# Side-chain substitutions in a minibinder against an SCP2 domain

The target is an SCP2 sterol-binding domain-containing protein from Bacillaceae, possibly a single domain of it.

Target sequence: MMNKAVNSFLMAVKEQGQLQPLLESADLRLSLITEEQTIQLVFKNGVASVTYGTEIEPTMYSICGDADDITRLLRGSERLRTLQKGGFLKVSAPLRMALLLESIFYLAKPDRALVS

Starting binder, 64 residues: EGRRRSLERYLRKLEKLFRKVKDKGNREIIEFLYESAKEMLSEGSEEAEEEGEAIIEMMELFVN

Co-folded model of the target and the binder:
């Protein structure tokens, strides 16, 4: 469903060394909650990774919405604040974390290589 | 008032940071952050200063 978008996002941030300062500042675990599943993005030591299934840990930060809107966020098609203000995503995070996450998701641009 | 001068100081700091970045990849990042900060500060809300501070902190990561 959104697994392809997650993998593309993780690859994009891994390959874009210039995003490292933002990734290193994150140091957090974020729940992405959809109608079909919950996954967690883990930002630790400048590395972004994903956890699936029953090994999900409680988190303080979450983004809740439809799988399609979470996919848009991961692809950098829309800014997090745009999706939040439009009512498509519900964000539970402090403002500083939300702005940091917005920057990471929007600047990763995993689809830039697909445009020709 | 002192808050208005604080906002002007933030804008000058943002512009200075923007001018320091020559790397093409970092320039795109700094440009996004710079435009985001200008948007927030132009709204004039009480949260705008906190948002601007957060964005400046992120921009400073790319100047060291």
């Amino acid at each position: 469903m959104m697994n392809k978008a997650v993998n593309s996002f993780l690859m994009a941030v891994k390959e874009q060394g210039q995003l490292q300062p933002l990734l290193e500042s994150a140091d957090l675990r974020l729940s992405l909650i959809t109608e079909e599943q919950t996954i967690q993005l883990v930002f630790k030591n400048g590395v972004a990774s994903v956890t699936y299934g029953t090994e999900i840990e409680p988190t303080m930060y979450s983004i809740c919405g439809d799988a399609d809107d979470i996919t848009r966020l991961l692809r950098g098609s829309e800014r997090l604040r745009t999706l939040q203000k439009g009512g498509f995503l519900k964000v539970s995070a402090p403002l500083r974390m939300a702005l940091l996450l917005e920057s990471i998701f929007y600047l990763a641009k995993p689809d830039r290589a697909l445009v020709s | 008032e002192g808050r208005r001068r604080s906002l002007e100081r933030y804008l000058r700091k943002l512009e200075k940071l923007f001018r320091k970045v020559k790397d093409k990849g970092n320039r795109e990042i700094i440009e996004f952050l710079y435009e985001s900060a200008k948007e927030m500060l132009s709204e004039g809300s009480e949260e705008a200063e906190e948002e601007g501070e957060a964005i400046i902190e992120m921009m400073e990561l790319f100047v060291n």

The site on the target is largely helical. Leu19, Pro21, Leu22, Leu95, Leu99, Leu100, Tyr106 and Leu107 provide hydrophobic surface, among polar residues including Gln18, Arg79, Arg81, Arg96 and Glu102. The binder meets it mainly with helices 2 and 3.

All structures and changes in binding are computed, not measured. Each mutant derives from the running best, initially the starting design, and its substitutions carry forward only where stated.

## Helices 2 and 3 along target Leu95 and Arg96

E50K replaces binder Glu50, which rests against target Leu95. Compared with the running best, it produces equivalent predicted binding. The lysine makes no lasting contact, suggesting that the original one contributes little.

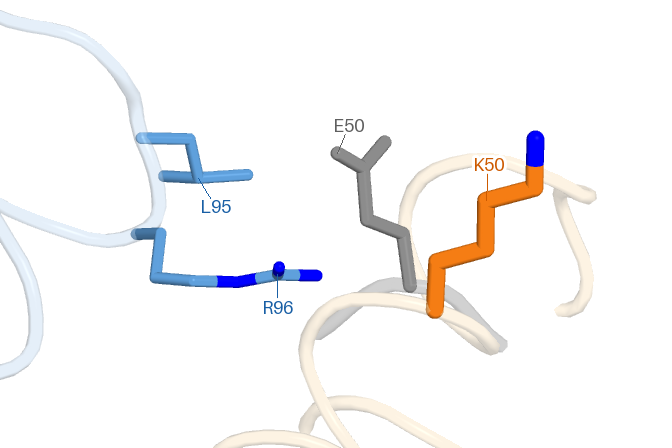
E50K near target Leu95 and Arg96, with the old side chain gray, the new one orange and target residues blue. The close-ups each come from a single predicted structure, whose polar contacts are dashed; the text goes by what most predictions agree on, which may be fewer bonds.

In N26Q/E51F/F62T, the original asparagine grazes target Gln18, the glutamate lies on target Leu95 and Leu99, and the phenylalanine covers target Pro21 and Leu22. The prediction versus the running best: equivalent. Binder Phe51 keeps both leucine contacts, while the threonine only brushes target Leu22. New contacts elsewhere, including binder Ile55 against target Leu99, may offset that loss.

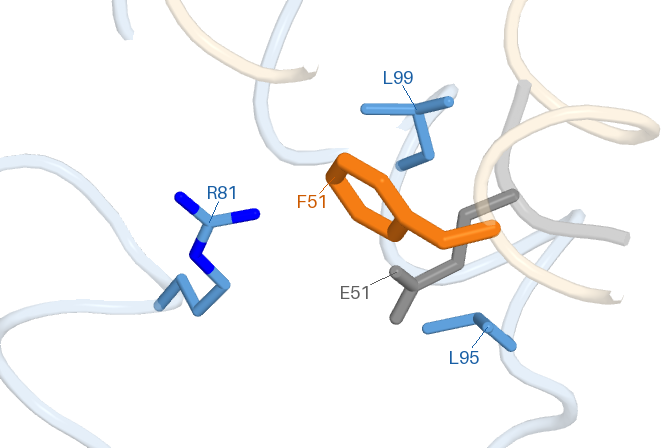
E51F with target Arg81, Leu95 and Leu99.

L33A/S36R/E51A changes binder Leu33 and Ser36, which lightly touch target Ser103 and Arg79 respectively, and binder Glu51 on its leucine pair. Modelled binding holds steady. Binder Arg36 forms a salt bridge with target Glu102 and hydrogen bonds to target Ser103 and the Leu99 backbone. Both alanines have less contact than their predecessors, possibly cancelling this gain.

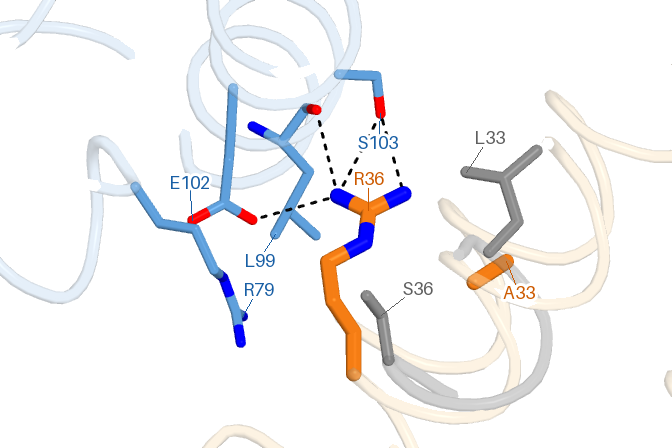
S36R and L33A with target Arg79, Leu99, Glu102 and Ser103.

Binder Glu57 forms a salt bridge with target Arg96. Introducing E57F is expected to leave binding intact. The ring settles against target Ser25, perhaps compensating for the lost charge pair.

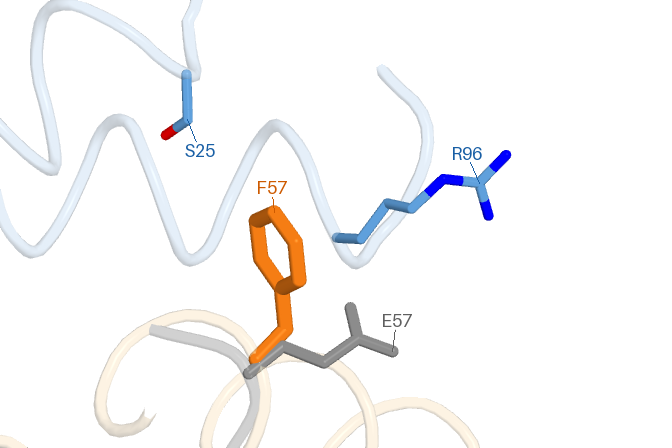
E57F with target Ser25 and Arg96.

## The end of helix 3 and the adjoining helix 2 face

The E43L/M58A mutant replaces binder Glu43, which grazes target Lys85, and binder Met58, which sits among target Leu22, Leu99 and Leu100. It is predicted to be the weaker binder. No reliable bound arrangement emerges; alanine plausibly leaves a gap among the leucines, but the two effects cannot be separated.

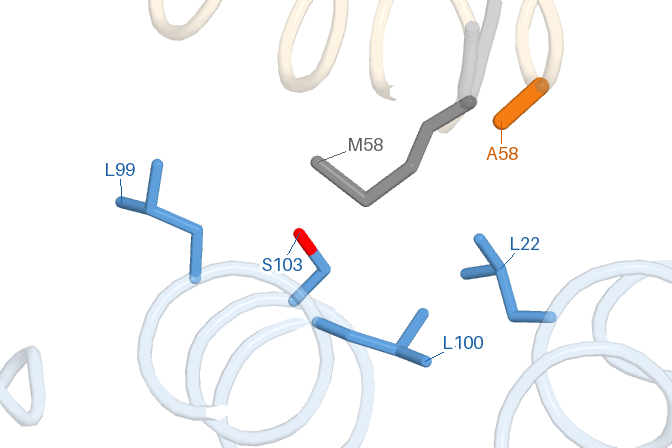
M58A with target Leu22, Leu99, Leu100 and Ser103.

F62S removes the binder's ring from target Pro21 and Leu22. It produces far looser predicted binding, and the binder cannot be placed with confidence. Serine probably offers too little nonpolar surface. The earlier threonine may have been tolerated through its extra methyl group or its accompanying substitutions.

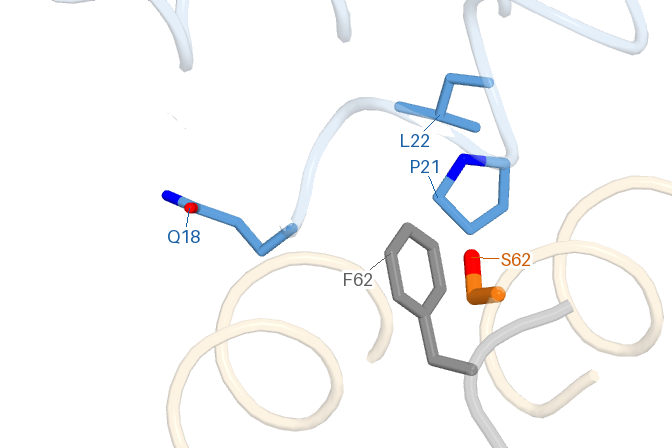
F62S with target Gln18, Pro21 and Leu22.

L33H/S36F/E51D revisits the binder residues that skim target Ser103 and Arg79 and lie on target Leu95 and Leu99. The prediction against the running best: weaker. Without a dependable model of the complex, contacts cannot identify the cause.

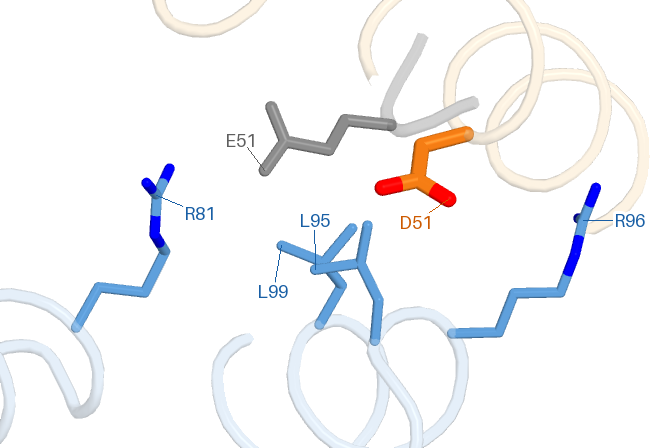
E51D, laid onto the earlier design's pose, with target Arg81, Leu95, Arg96 and Leu99.

A37G/F62Y changes binder Ala37, which has no stable target contact, and the ring on target Pro21 and Leu22. Computed binding improves, and this mutant becomes the running best. Binder Tyr62 preserves the ring's packing and adds a hydrogen bond to the backbone of target Gln18. That likely explains the gain, although the glycine may contribute.

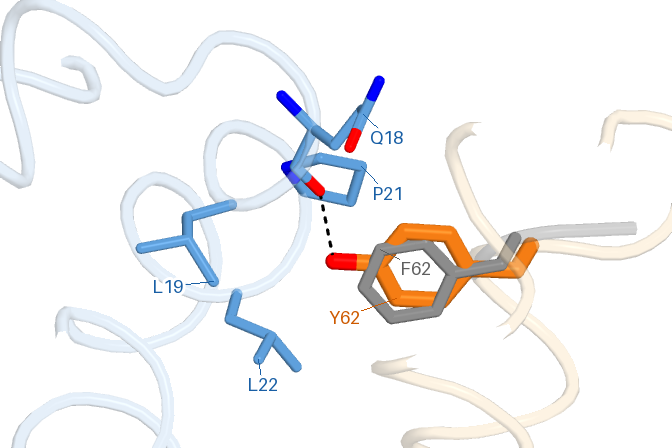
F62Y with target Gln18, Leu19, Pro21 and Leu22.

Binder Gly25 brushes target Gln18, and binder Met58 contacts three target leucines. Introducing G25Q/M58D is predicted to lower binding. The glutamine remains marginal, while the aspartate trades leucine packing for a salt bridge with target Arg96. A charge pair appears to be poor compensation in this hydrophobic spot.

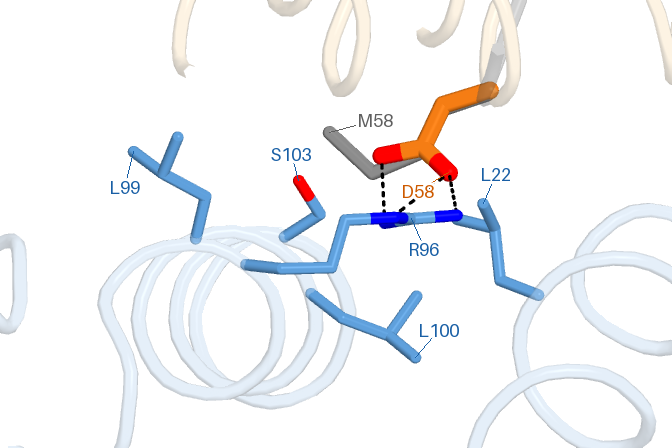
M58D with target Leu22, Arg96, Leu99, Leu100 and Ser103.

## Helix 2 and the preceding loop

The G25A/M40I mutant alters the same glycine beside target Gln18, along with binder Met40, which has no persistent contact in the running best. It is modelled as the stronger binder and is carried forward. The alanine packs against target Gln18 and the isoleucine against target Leu99, so either added nonpolar contact could be responsible.

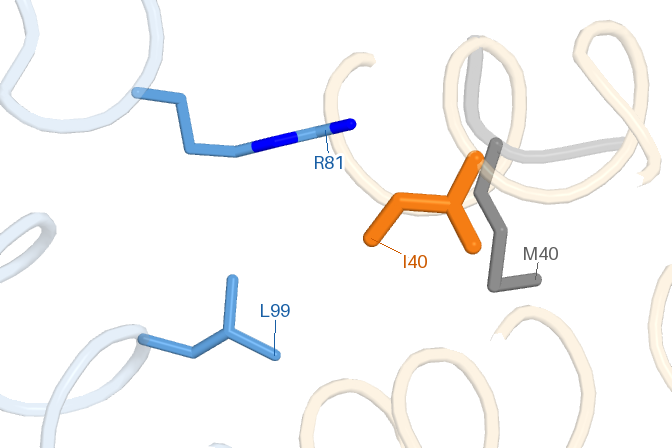
M40I with target Arg81 and Leu99.

E28T/L33I/L61K replaces a glutamate paired with target Arg112, a leucine grazing target Ser103, and a leucine covering target Pro21 and Leu22. It produces looser predicted binding. Binder Ile33 reaches target Leu22 and Leu99, but the threonine and lysine hold no contacts, and those losses seem to outweigh the gain.

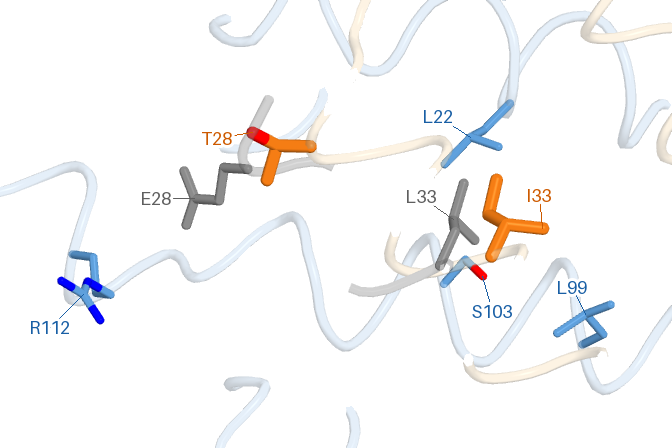
L33I and E28T with target Leu22, Leu99, Ser103 and Arg112.

F32L/E51R changes binder Phe32, which spans target Arg79, Glu102, Ser103, Tyr106 and Leu107, and binder Glu51, on target Leu95 and Leu99. The computed result versus the running best: much weaker. The new leucine retains only target Leu107. The arginine keeps its packing but brings positive charge near target Arg81. Lost surface and repulsion probably both matter.

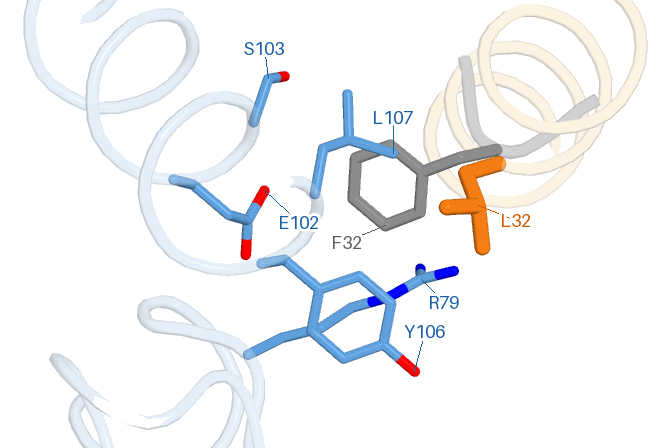
F32L with target Arg79, Glu102, Ser103, Tyr106 and Leu107.

I30V shortens binder Ile30, which makes no regular contact with the target. Predicted binding holds steady. Valine likewise stays out of the interface, and a salt bridge appearing between binder Glu51 and target Arg81 brings no evident benefit.

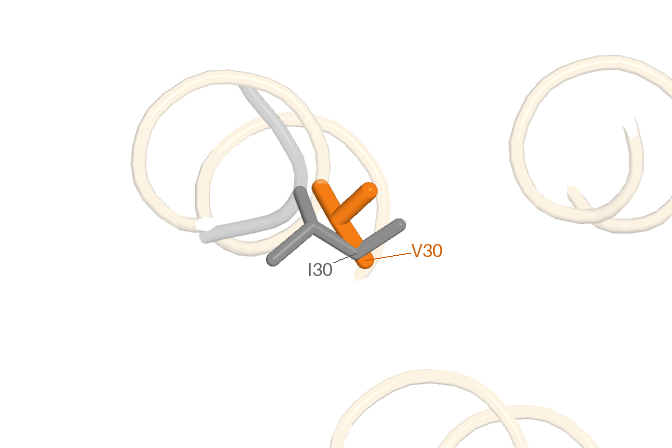
I30V, with no target residue close enough to draw.

Binder Leu17, in helix 1, lacks stable target contact, whereas binder Ile29 touches target Gln18, Leu19 and Leu107. Introducing L17I/I29V is expected to leave binding intact. The new isoleucine remains uninvolved, and the valine gives up only target Leu19, apparently a dispensable contact.

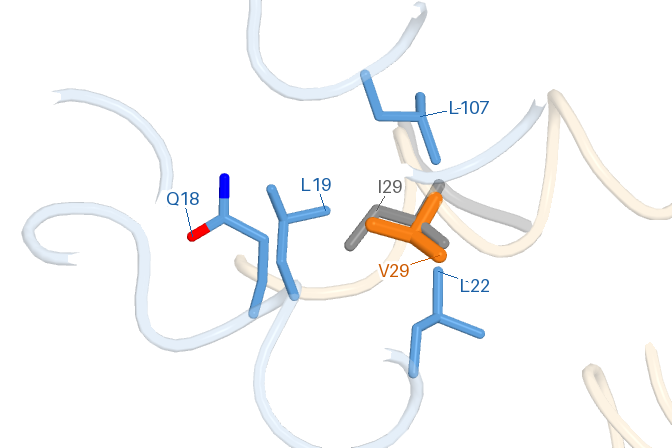
I29V with target Gln18, Leu19, Leu22 and Leu107.

## Target Arg96, Gln18 and the surface between them

The E53G mutant removes binder Glu53, a salt-bridge partner of target Arg96. It is predicted to be the stronger binder and becomes the running best. Glycine scarcely reaches the arginine, so the contacts do not explain the improvement.

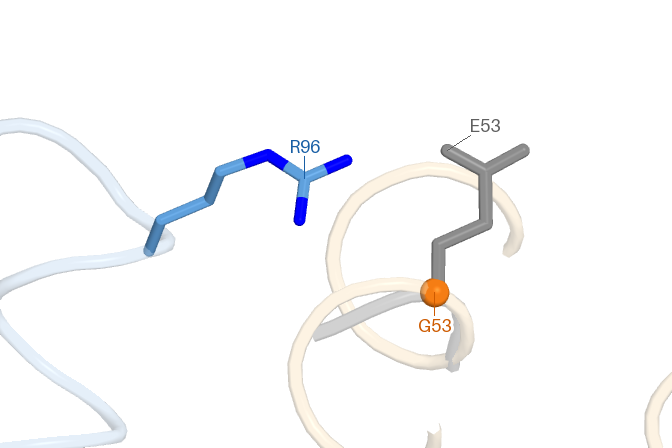
E53G with target Arg96.

N26P/I29V/S36T changes an asparagine grazing target Gln18, the isoleucine on target Gln18, Leu19 and Leu107, and a serine skimming target Arg79 and Glu102. It produces tighter predicted binding and is kept. The proline rests on target Gln18 and may stiffen the binder's loop, while the threonine makes only light contacts. The valine again loses target Leu19. Because it appeared earlier in a neutral mutant, the other two substitutions are likelier contributors.

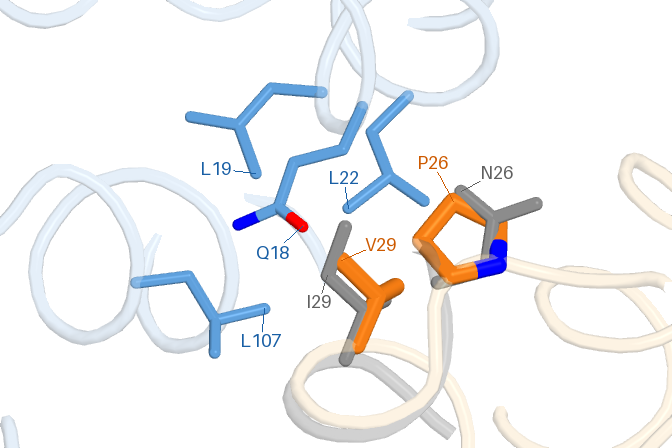
I29V and N26P with target Gln18, Leu19, Leu22 and Leu107.

R3F/L17W/M58L alters two helix 1 residues without lasting target contacts, plus the methionine among target Leu22, Leu99 and Leu100. The prediction against the running best: far weaker. Neither aromatic residue engages the target, binder Leu58 misses target Leu22, and binder Ile40 loses target Leu99. Leucine may lack methionine's reach, though the bulky substitutions could also disturb the binder's fold.

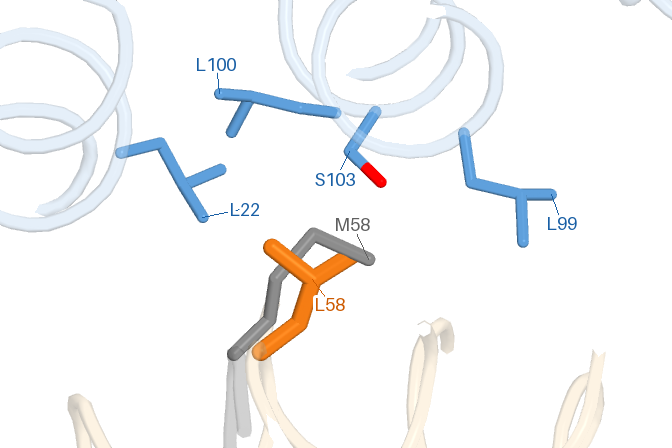
M58L with target Leu22, Leu99, Leu100 and Ser103.

F32Y adds a hydroxyl to the binder ring lying on target Glu102, Ser103, Tyr106 and Leu107. Modelled binding holds steady. Tyrosine hydrogen-bonds to the glutamate and keeps the other three contacts, suggesting that the ring matters more than the hydroxyl.

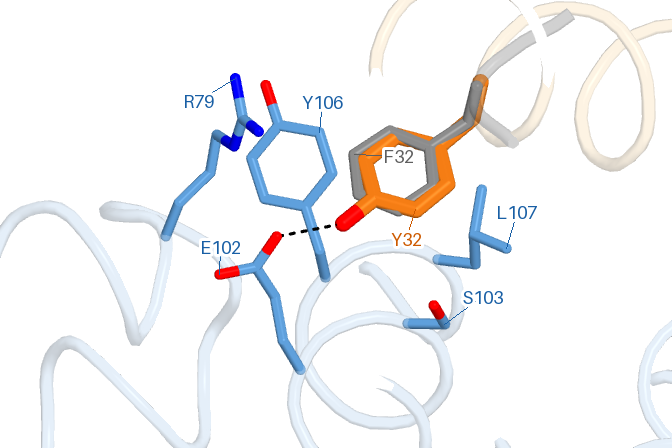
F32Y with target Arg79, Glu102, Ser103, Tyr106 and Leu107.

## The whole interface

The best design overall carries G25A/N26P/I29V/S36T/A37G/M40I/E53G/F62Y. It is predicted to bind far better than the starting design, through a confidently modelled interface.

Final sequence: EGRRRSLERYLRKLEKLFRKVKDKAPREVIEFLYETGKEILSEGSEEAEEEGGAIIEMMELYVN

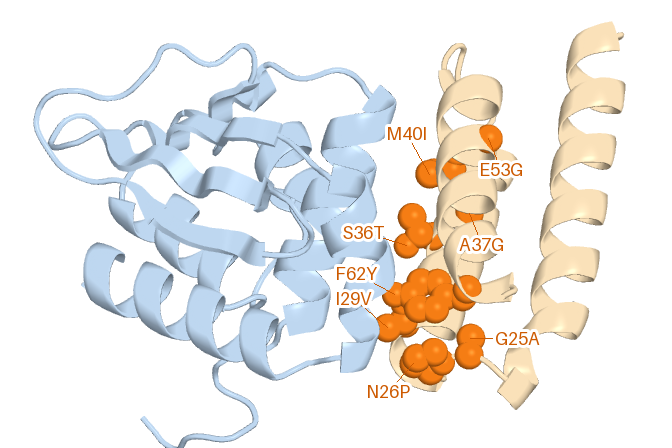
The final complex, with the target pale blue, the binder pale orange and side chains that differ from the start as orange spheres.

The predictions favor hydrophobic coverage of this target's leucine-rich surface. On helix 3, that means a long, flexible methionine at binder position 58, with leucine at 61 and an aromatic ring at 62 over target Pro21 and Leu22. Tyrosine there can also bond to the target backbone. On helix 2, they favor phenylalanine or tyrosine at 32 and aliphatic residues at 29 and 40. Alanine and proline at binder positions 25 and 26 suit the loop beside target Gln18, although neither is tested alone.

Around this core, binder Glu28 pairs with target Arg112, binder Glu39 with target Arg79, and binder Glu43 with target Arg81 and Lys85. Individual salt bridges to target Arg96 appear optional, and glycine is preferred to glutamate at binder position 53.

The predictions argue most directly against serine at binder position 62. With less certainty, since the substitutions come in combinations, they also disfavor shorter or charged residues at 58, losing the ring at 32, losing the acid at 28, lysine at 61, and positive charge at 51 beside target Arg81.